How does a small helical protein grip a surface where acidic side chains and arginines surround exposed leucines and a tryptophan? It has to cover the greasy groups while compensating any charged or polar group that it takes away from water. That is the problem posed by this target, a protein, or perhaps one domain of a protein, from a HicB family toxin-antitoxin system of Rhodococcus.

Target sequence: MSTTYTVSVTRDGEWWMVAVPELDALTQARRLGDVDTAARELVALETGTALDEVSIDVHVELTAGDGDLTARVADLRARRERIEVEEAKVRDDTATFARELAAARVPVRDIATLLGVTFHRVSRLVNT

Starting minibinder, 70 residues long: MKTRREREIEWVEGRLKIMGMAAKRAQARTIRFLESGSPEDREAAEQAISDFRAIAARTLDQLEELLREN

Modelled complex:
Amino acid sequence: MSTTYTVSVTRDGEWWMVAVPELDALTQARRLGDVDTAARELVALETGTALDEVSIDVHVELTAGDGDLTARVADLRARRERIEVEEAKVRDDTATFARELAAARVPVRDIATLLGVTFHRVSRLVNT
Amino acid sequence: MKTRREREIEWVEGRLKIMGMAAKRAQARTIRFLESGSPEDREAAEQAISDFRAIAARTLDQLEELLREN
């Protein structure tokens, strides 16, 4: 029998309050990163289940300014990931173009100027 | 409204309560196995001991951290 318990997490002063309403149980965590473990311990002991068999669904309620901040955090993370992907594409394209220019006998210093990178980076790219 | 120190004491008390519950569960299941000898009771005792070890280790680490921060 595997029941998923809802865990409601709120900020109170310097503490994260970790509530399991279905069990009328509450604990605290000093760091957000400890919340999952603290909740699992509370549920395991309140229900008699093994720690590694606990199923929880954690909801962090960040209510400041314009309400629920969870979606805003998710959006920022998604935007950062897209930037990381594009940066990887540019790095790959830069390496490809540097090698093509070197094959055309363009000097390393001029390749660096054309691609907007240091000559040390161009030297590494064309020698690999 | 509780002070920072009162909240810290409450947290310490809560951590030790959780650790104590885990220890009592490990004790009870170990005794049950010693009385029954069954493979099922052995497994339950081993799981309870493993859980107690994990909870205790984390609790002790957090108490040491609290002392370093104060």

The binder meets the target with two helices. Each candidate is made from the current lead, initially the starting design, and is compared with it. However plausible they look, all structures and binding effects here are computed predictions, not measurements.

What does p.Asp51Tyr/p.Glu69Ile, which removes two acids from binder helix 2, do?

Result: Predicted affinity is far lower, and the starting design stays. In that design, binder Asp51 lies against target Leu51 and hydrogen-bonds to its backbone, while binder Glu69 pairs with target Arg30 and Arg31. The candidate cannot be placed reliably. A bulky ring may be a poor substitute for the short aspartate, but either mutation could be responsible.

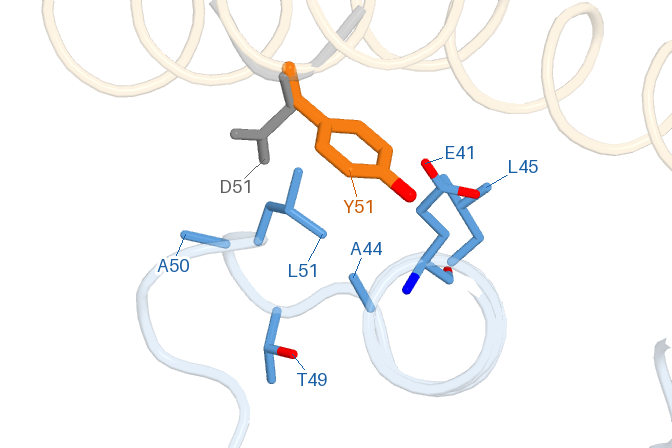
Binder p.Asp51Tyr, overlaid on the earlier pose near target Ala50 and Leu51, with the old side chain gray, the new one orange and target residues blue. Dashes in these pictures mark polar contacts in a single prediction; some don't hold up in repeat predictions, and the text doesn't count them.

How does p.Met21Phe/p.Arg29Lys fare in helix 1?

Result: It ranks lower and is dropped. In the current lead, binder Met21 rests on target Leu45, and binder Arg29 hydrogen-bonds to the backbone of target Gly48. Phenylalanine is stiffer than methionine and lysine is shorter than arginine, so either fit might suffer, though there is no dependable model to check.

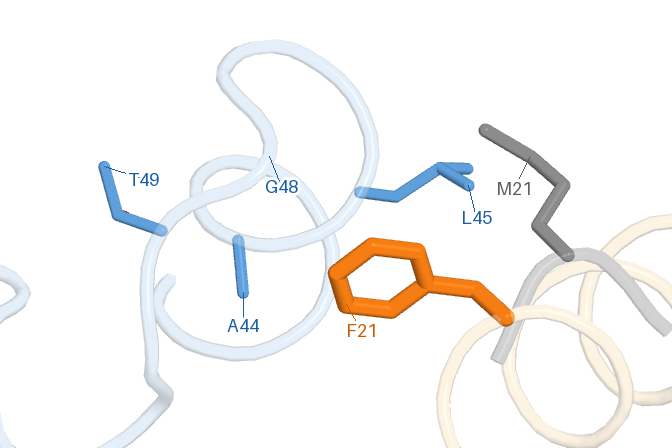
Binder p.Met21Phe beside target Ala44, Leu45 and Gly48.

What follows from p.Arg7Trp/p.Ile18Leu, also in helix 1?

Result: The pair is predicted to be harmless, ranking about the same, and is not adopted. Binder Arg7 forms a salt bridge with target Asp12 and leans on Trp15. Tryptophan gives up the bridge but spreads over target Asp12, Trp15, Met17 and Gln28. Binder Leu18 keeps target Leu45 and loses Leu42. The gains and losses may cancel.

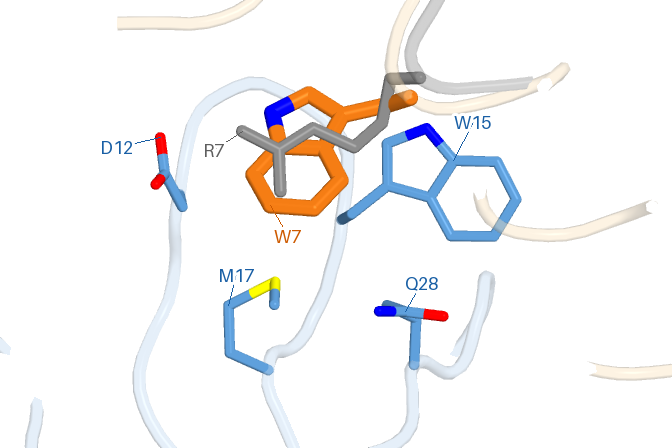
Binder p.Arg7Trp among target Asp12, Trp15, Met17 and Gln28.

What happens with one mutation in each helix, p.Arg4Lys/p.Gln62His?

Result: This is predicted to weaken binding, so the current lead stands. At stake are the salt bridge from binder Arg4 to target Glu14 and the hydrogen bond from binder Gln62 to target Asp34. The candidate's position on the target is uncertain, leaving the cause unresolved.

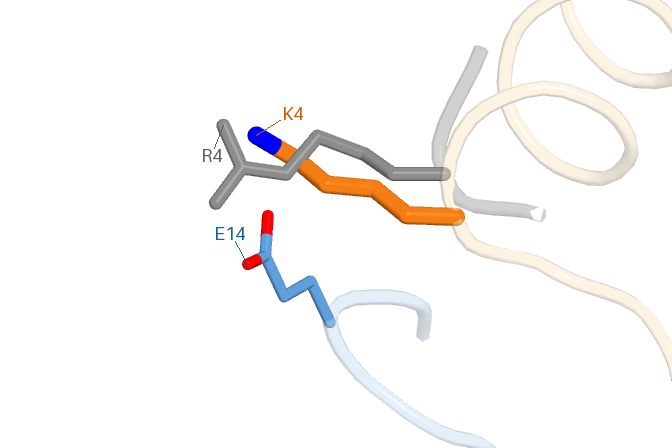
Binder p.Arg4Lys next to target Glu14.

How does helix 1 respond to p.Trp11Met/p.Arg25Phe?

Result: The candidate ranks far lower and is discarded. Binder Trp11 covers target Trp15, Gln28 and Arg30 and hydrogen-bonds to the Gln28 backbone, while binder Arg25 bonds to the backbone of target Ala44 and Thr49. No convincing complex emerges after the change. Losing a ring at position 11 or adding one at position 25 could spoil the fit.

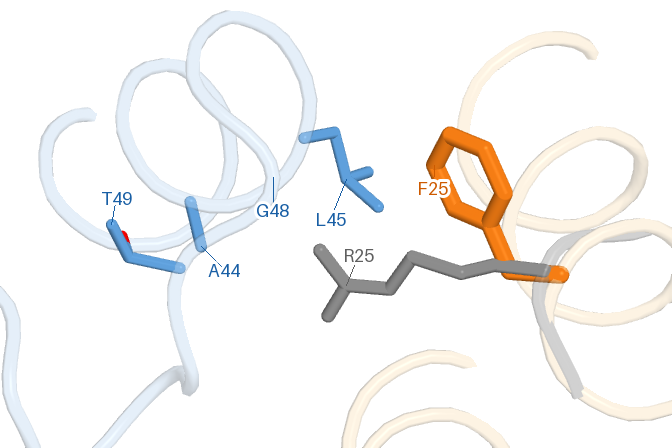
Binder p.Arg25Phe, overlaid on the earlier pose near target Ala44, Leu45 and Thr49.

What about p.Glu8Asp/p.Trp11Phe/p.Gln62Trp, which shrinks two side chains in helix 1 and enlarges one in helix 2?

Result: It is predicted to strengthen binding and becomes the current lead. Binder Glu8 only grazes target Trp15, whereas the shorter Asp8 hydrogen-bonds to it and forms a salt bridge with target Arg30. Binder Phe11 keeps a ring against target Trp15 and Gln28, without the backbone bond. Binder Trp62 trades a hydrogen bond to target Asp34 for packing against Asp34 and Ala38. Together these gains seem to outweigh the losses, which include the bridge from binder Arg4 to target Glu14.

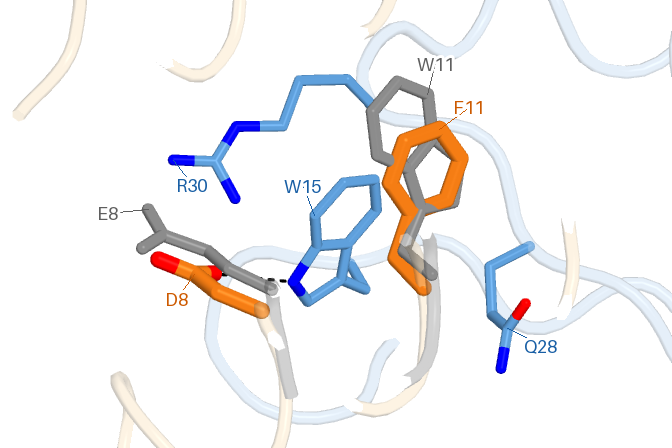
Binder p.Glu8Asp/p.Trp11Phe with target Trp15, Gln28 and Arg30.

Where does p.Arg7Asp/p.Phe11Ile, on neighboring turns of helix 1, rank?

Result: Far lower, and neither mutation is kept. Binder Arg7 lies along target Asp12, Gly13 and Trp15, pairing with the aspartate, and binder Phe11 also meets Trp15. A short acid would probably repel Asp12, and isoleucine has no flat aromatic face. Both explanations are inferences, as the candidate has no trustworthy placement.

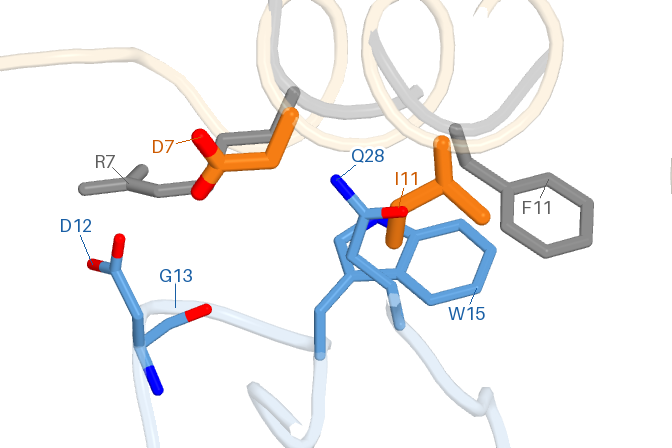
Binder p.Arg7Asp/p.Phe11Ile, overlaid on the earlier pose by target Asp12, Trp15 and Gln28.

What comes of replacing an arginine in each helix with p.Arg7Asn/p.Arg58Tyr?

Result: The change is predicted to be very harmful and is set aside. Binder Arg7 pairs with target Asp12, and binder Arg58 stretches across target Thr37 to pair with Glu41. Neutral replacements can make neither salt bridge, and asparagine offers little surface to target Trp15. That may be why no clear binding mode is found.

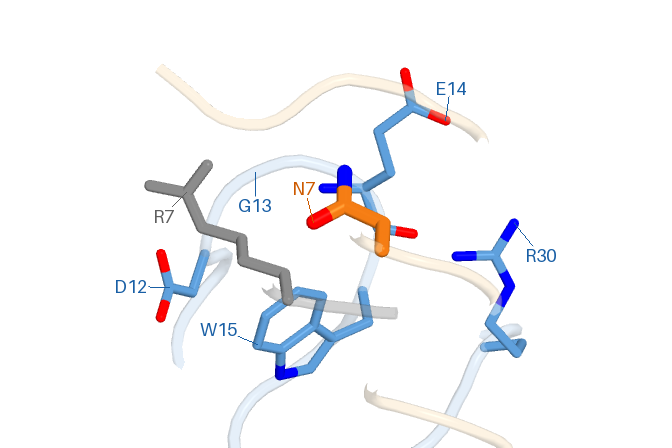
Binder p.Arg7Asn near target Asp12, Gly13 and Trp15.

How does p.Gly14Thr/p.Glu69Ser, in the middle of helix 1 and at the end of helix 2, compare?

Result: Predicted affinity is higher, and both mutations carry forward. Binder Gly14 has no lasting contact, but Thr14 reaches target Thr27 and Gln28. Binder Ser69 merely brushes target Arg30, giving up the glutamate's salt bridge. Threonine plausibly fills unused space and makes the helix less flexible, although its effect is not isolated.

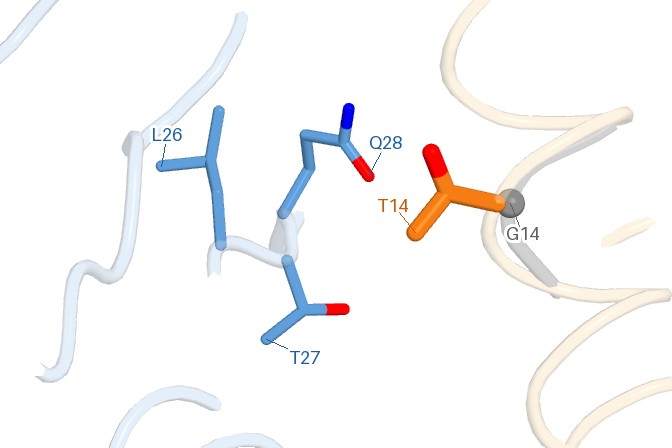
Binder p.Gly14Thr facing target Leu26, Thr27 and Gln28.

What do the conservative helix 1 swaps p.Arg4Lys/p.Ile18Leu do together?

Result: They are predicted to be helpful and join the current lead, though each appears in an earlier candidate that is not kept. Before and after, binder position 4 touches target Glu14 and position 18 touches target Leu45. Binder Asp8 regains a bridge to target Arg30 that is absent from the preceding model, yet Lys4 brings a like charge near that arginine. The contacts do not clearly explain the gain.

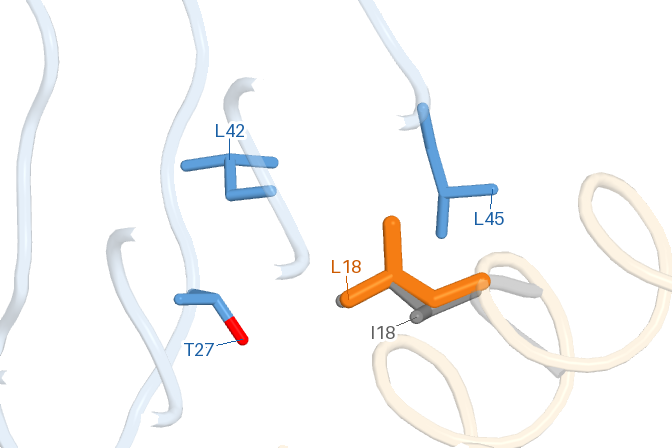
Binder p.Ile18Leu with target Thr27, Leu42 and Leu45.

What is the effect of p.Asp51Gln/p.Arg58Lys in helix 2?

Result: It is predicted to weaken binding greatly and is rejected. In the current lead, binder Asp51 bonds to the backbone of target Leu51, and binder Arg58 bridges to target Glu41. The replacements are still polar and positive, respectively, so exact reach or hydrogen-bond geometry may matter, as may the aspartate's charge. The modelled complex is too uncertain to tell.

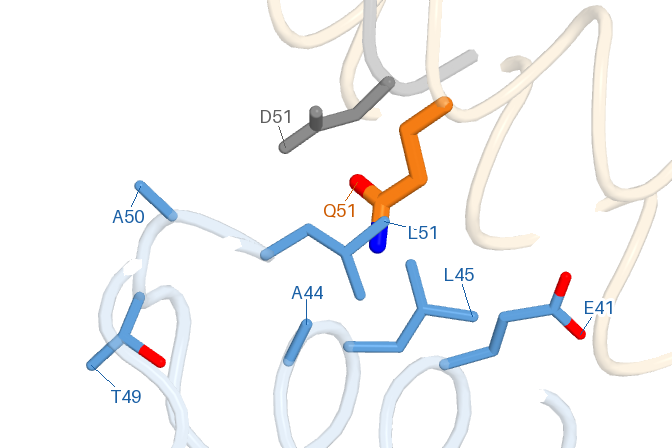
Binder p.Asp51Gln, overlaid on the earlier pose near target Glu41, Ala50 and Leu51.

How does p.Asp8Glu/p.Arg15Gln in helix 1 turn out?

Result: It ranks far lower, leaving the current lead in place. Binder Glu8 only skims target Trp15 and Arg30, losing the aspartate's hydrogen bond and salt bridge. Binder Gln15 hydrogen-bonds to target Thr27, where arginine pairs with target Glu41. The new bond apparently cannot repay those losses.

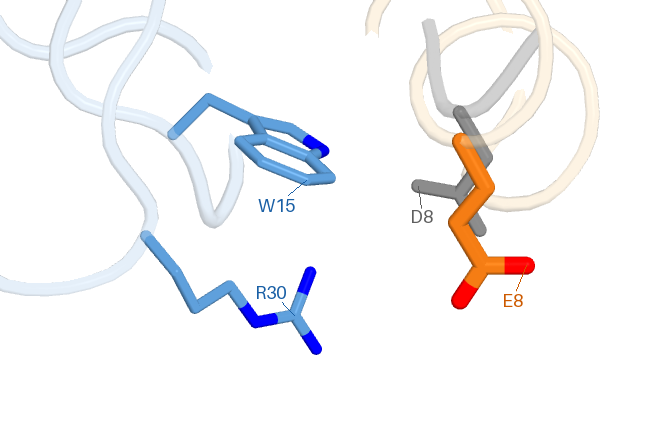
Binder p.Asp8Glu beside target Trp15 and Arg30.

What if p.Arg25Met/p.Gln47Lys takes a positive charge from helix 1 and adds one to helix 2?

Result: This candidate ranks higher and takes over as the current lead. Binder Met25 gives up the arginine's backbone bonds to target Ala44 and Thr49 and settles against Leu45 and Gly48. Binder Lys47 keeps the glutamine's contact with target Ala50 and adds salt bridges to Asp52 and Glu53. Nonpolar cover for the leucine and a cation beside the acids may both contribute, even as binder Asp8 loses its bridge to target Arg30.

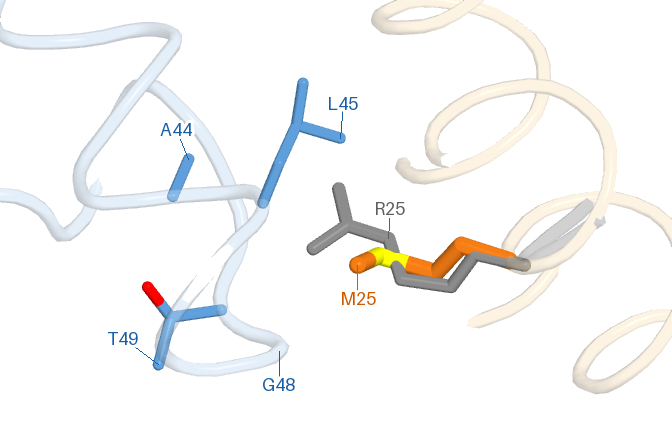
Binder p.Arg25Met with target Ala44, Leu45, Gly48 and Thr49.

What happens when p.Leu18Ile/p.Lys47Gln restores a starting residue in each helix?

Result: Predicted affinity is lower, so Leu18 and Lys47 stay. Either residue at binder position 18 meets target Leu45. Binder Gln47 still touches target Ala50 but cannot form salt bridges with Asp52 and Glu53. That is the more visible explanation, though side-chain shape at position 18 may also count.

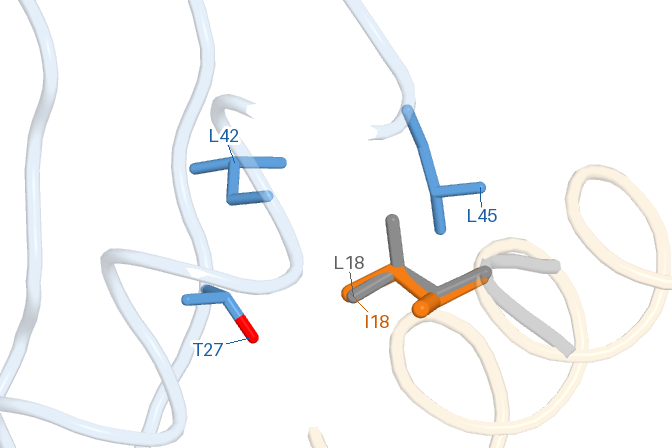
Binder p.Leu18Ile near target Thr27, Leu42 and Leu45.

How does p.Lys47Glu/p.Trp62Asp, which puts two acids on helix 2, perform?

Result: It is predicted to be very harmful and goes no further. Binder Lys47 pairs with target Asp52 and Glu53, and binder Trp62 covers target Asp34 and Ala38. Neither replacement holds a stable contact, and the binder sits differently on the target. Repulsion between acids is a likely cause.

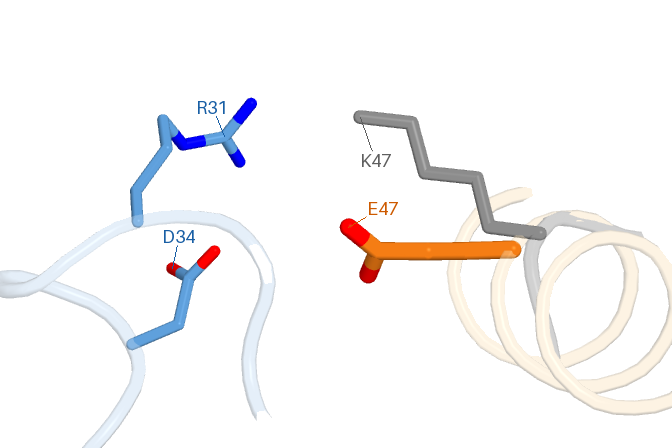
Binder p.Lys47Glu, with the old binder overlaid on the new pose and target Arg31 and Asp34 drawn.

What does p.Arg7Asn/p.Met21Val/p.Glu65Trp do across the two helices?

Result: Predicted affinity is far lower, and the current lead is retained. Binder Arg7 pairs with target Asp12, binder Met21 lies on target Leu45 and Glu46, and binder Glu65 pairs with target Arg31. Removing both charges and shortening the methionine could undermine all these patches, but without a reliable structure their shares are unknown.

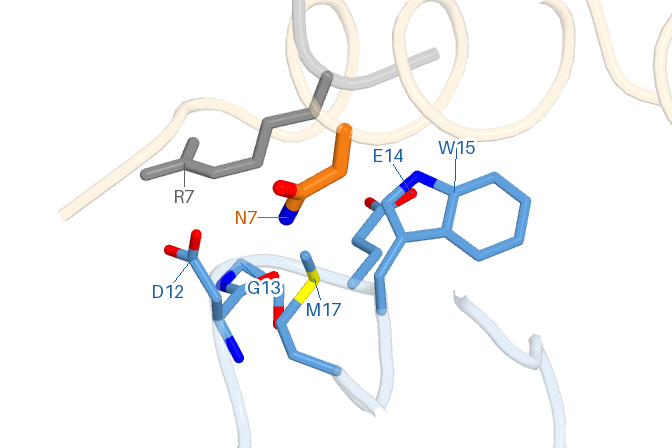
Binder p.Arg7Asn, overlaid on the earlier pose near target Asp12, Gly13 and Trp15.

The best design overall carries p.Arg4Lys/p.Glu8Asp/p.Trp11Phe/p.Gly14Thr/p.Ile18Leu/p.Arg25Met/p.Gln47Lys/p.Gln62Trp/p.Glu69Ser. It ranks far higher than the starting design, and its interface is predicted with confidence.

Final sequence: MKTKRERDIEFVETRLKLMGMAAKMAQARTIRFLESGSPEDREAAEKAISDFRAIAARTLDWLEELLRSN

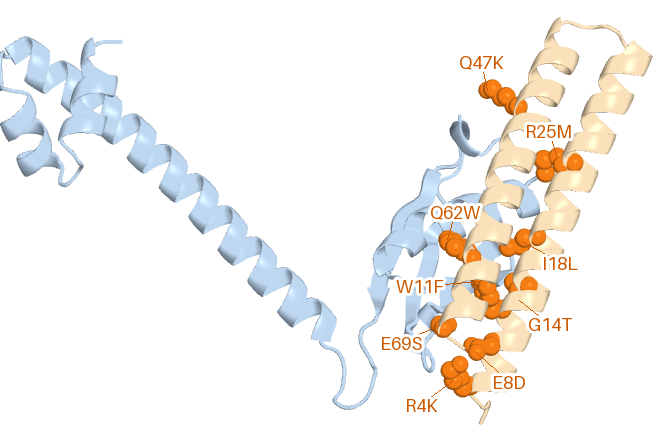
The whole final complex, with the target pale blue, the binder pale orange and side chains that differ from the start as orange spheres.

What, then, does this target want from a binder? Because mutations always come in groups, the preferences at single positions are inferences. Around target Trp15, the predictions favor a large side chain at binder position 7 (arginine, with tryptophan apparently tolerated), a short acid at 8 and an aromatic ring at 11, with threonine at 14 reaching target Thr27 and Gln28. Over target Leu45, they favor flexible nonpolar cover from binder Leu18, Met21 and Met25.

Elsewhere they favor matched charges: binder Arg15 and Arg58 at target Glu41, binder Lys47 at target Asp52 and Glu53, and binder Glu65 at target Arg31. Binder Arg29 and Asp51 bond to the target backbone, and Trp62 supplies a broad surface against target Asp34 and Ala38. The salt bridges from binder positions 4 and 69 appear dispensable. The predictions disfavor combinations that put acids at binder positions 7, 47 or 62, shorten residue 7, remove the ring at 11, or replace Arg15, Met21, Asp51 or Arg58.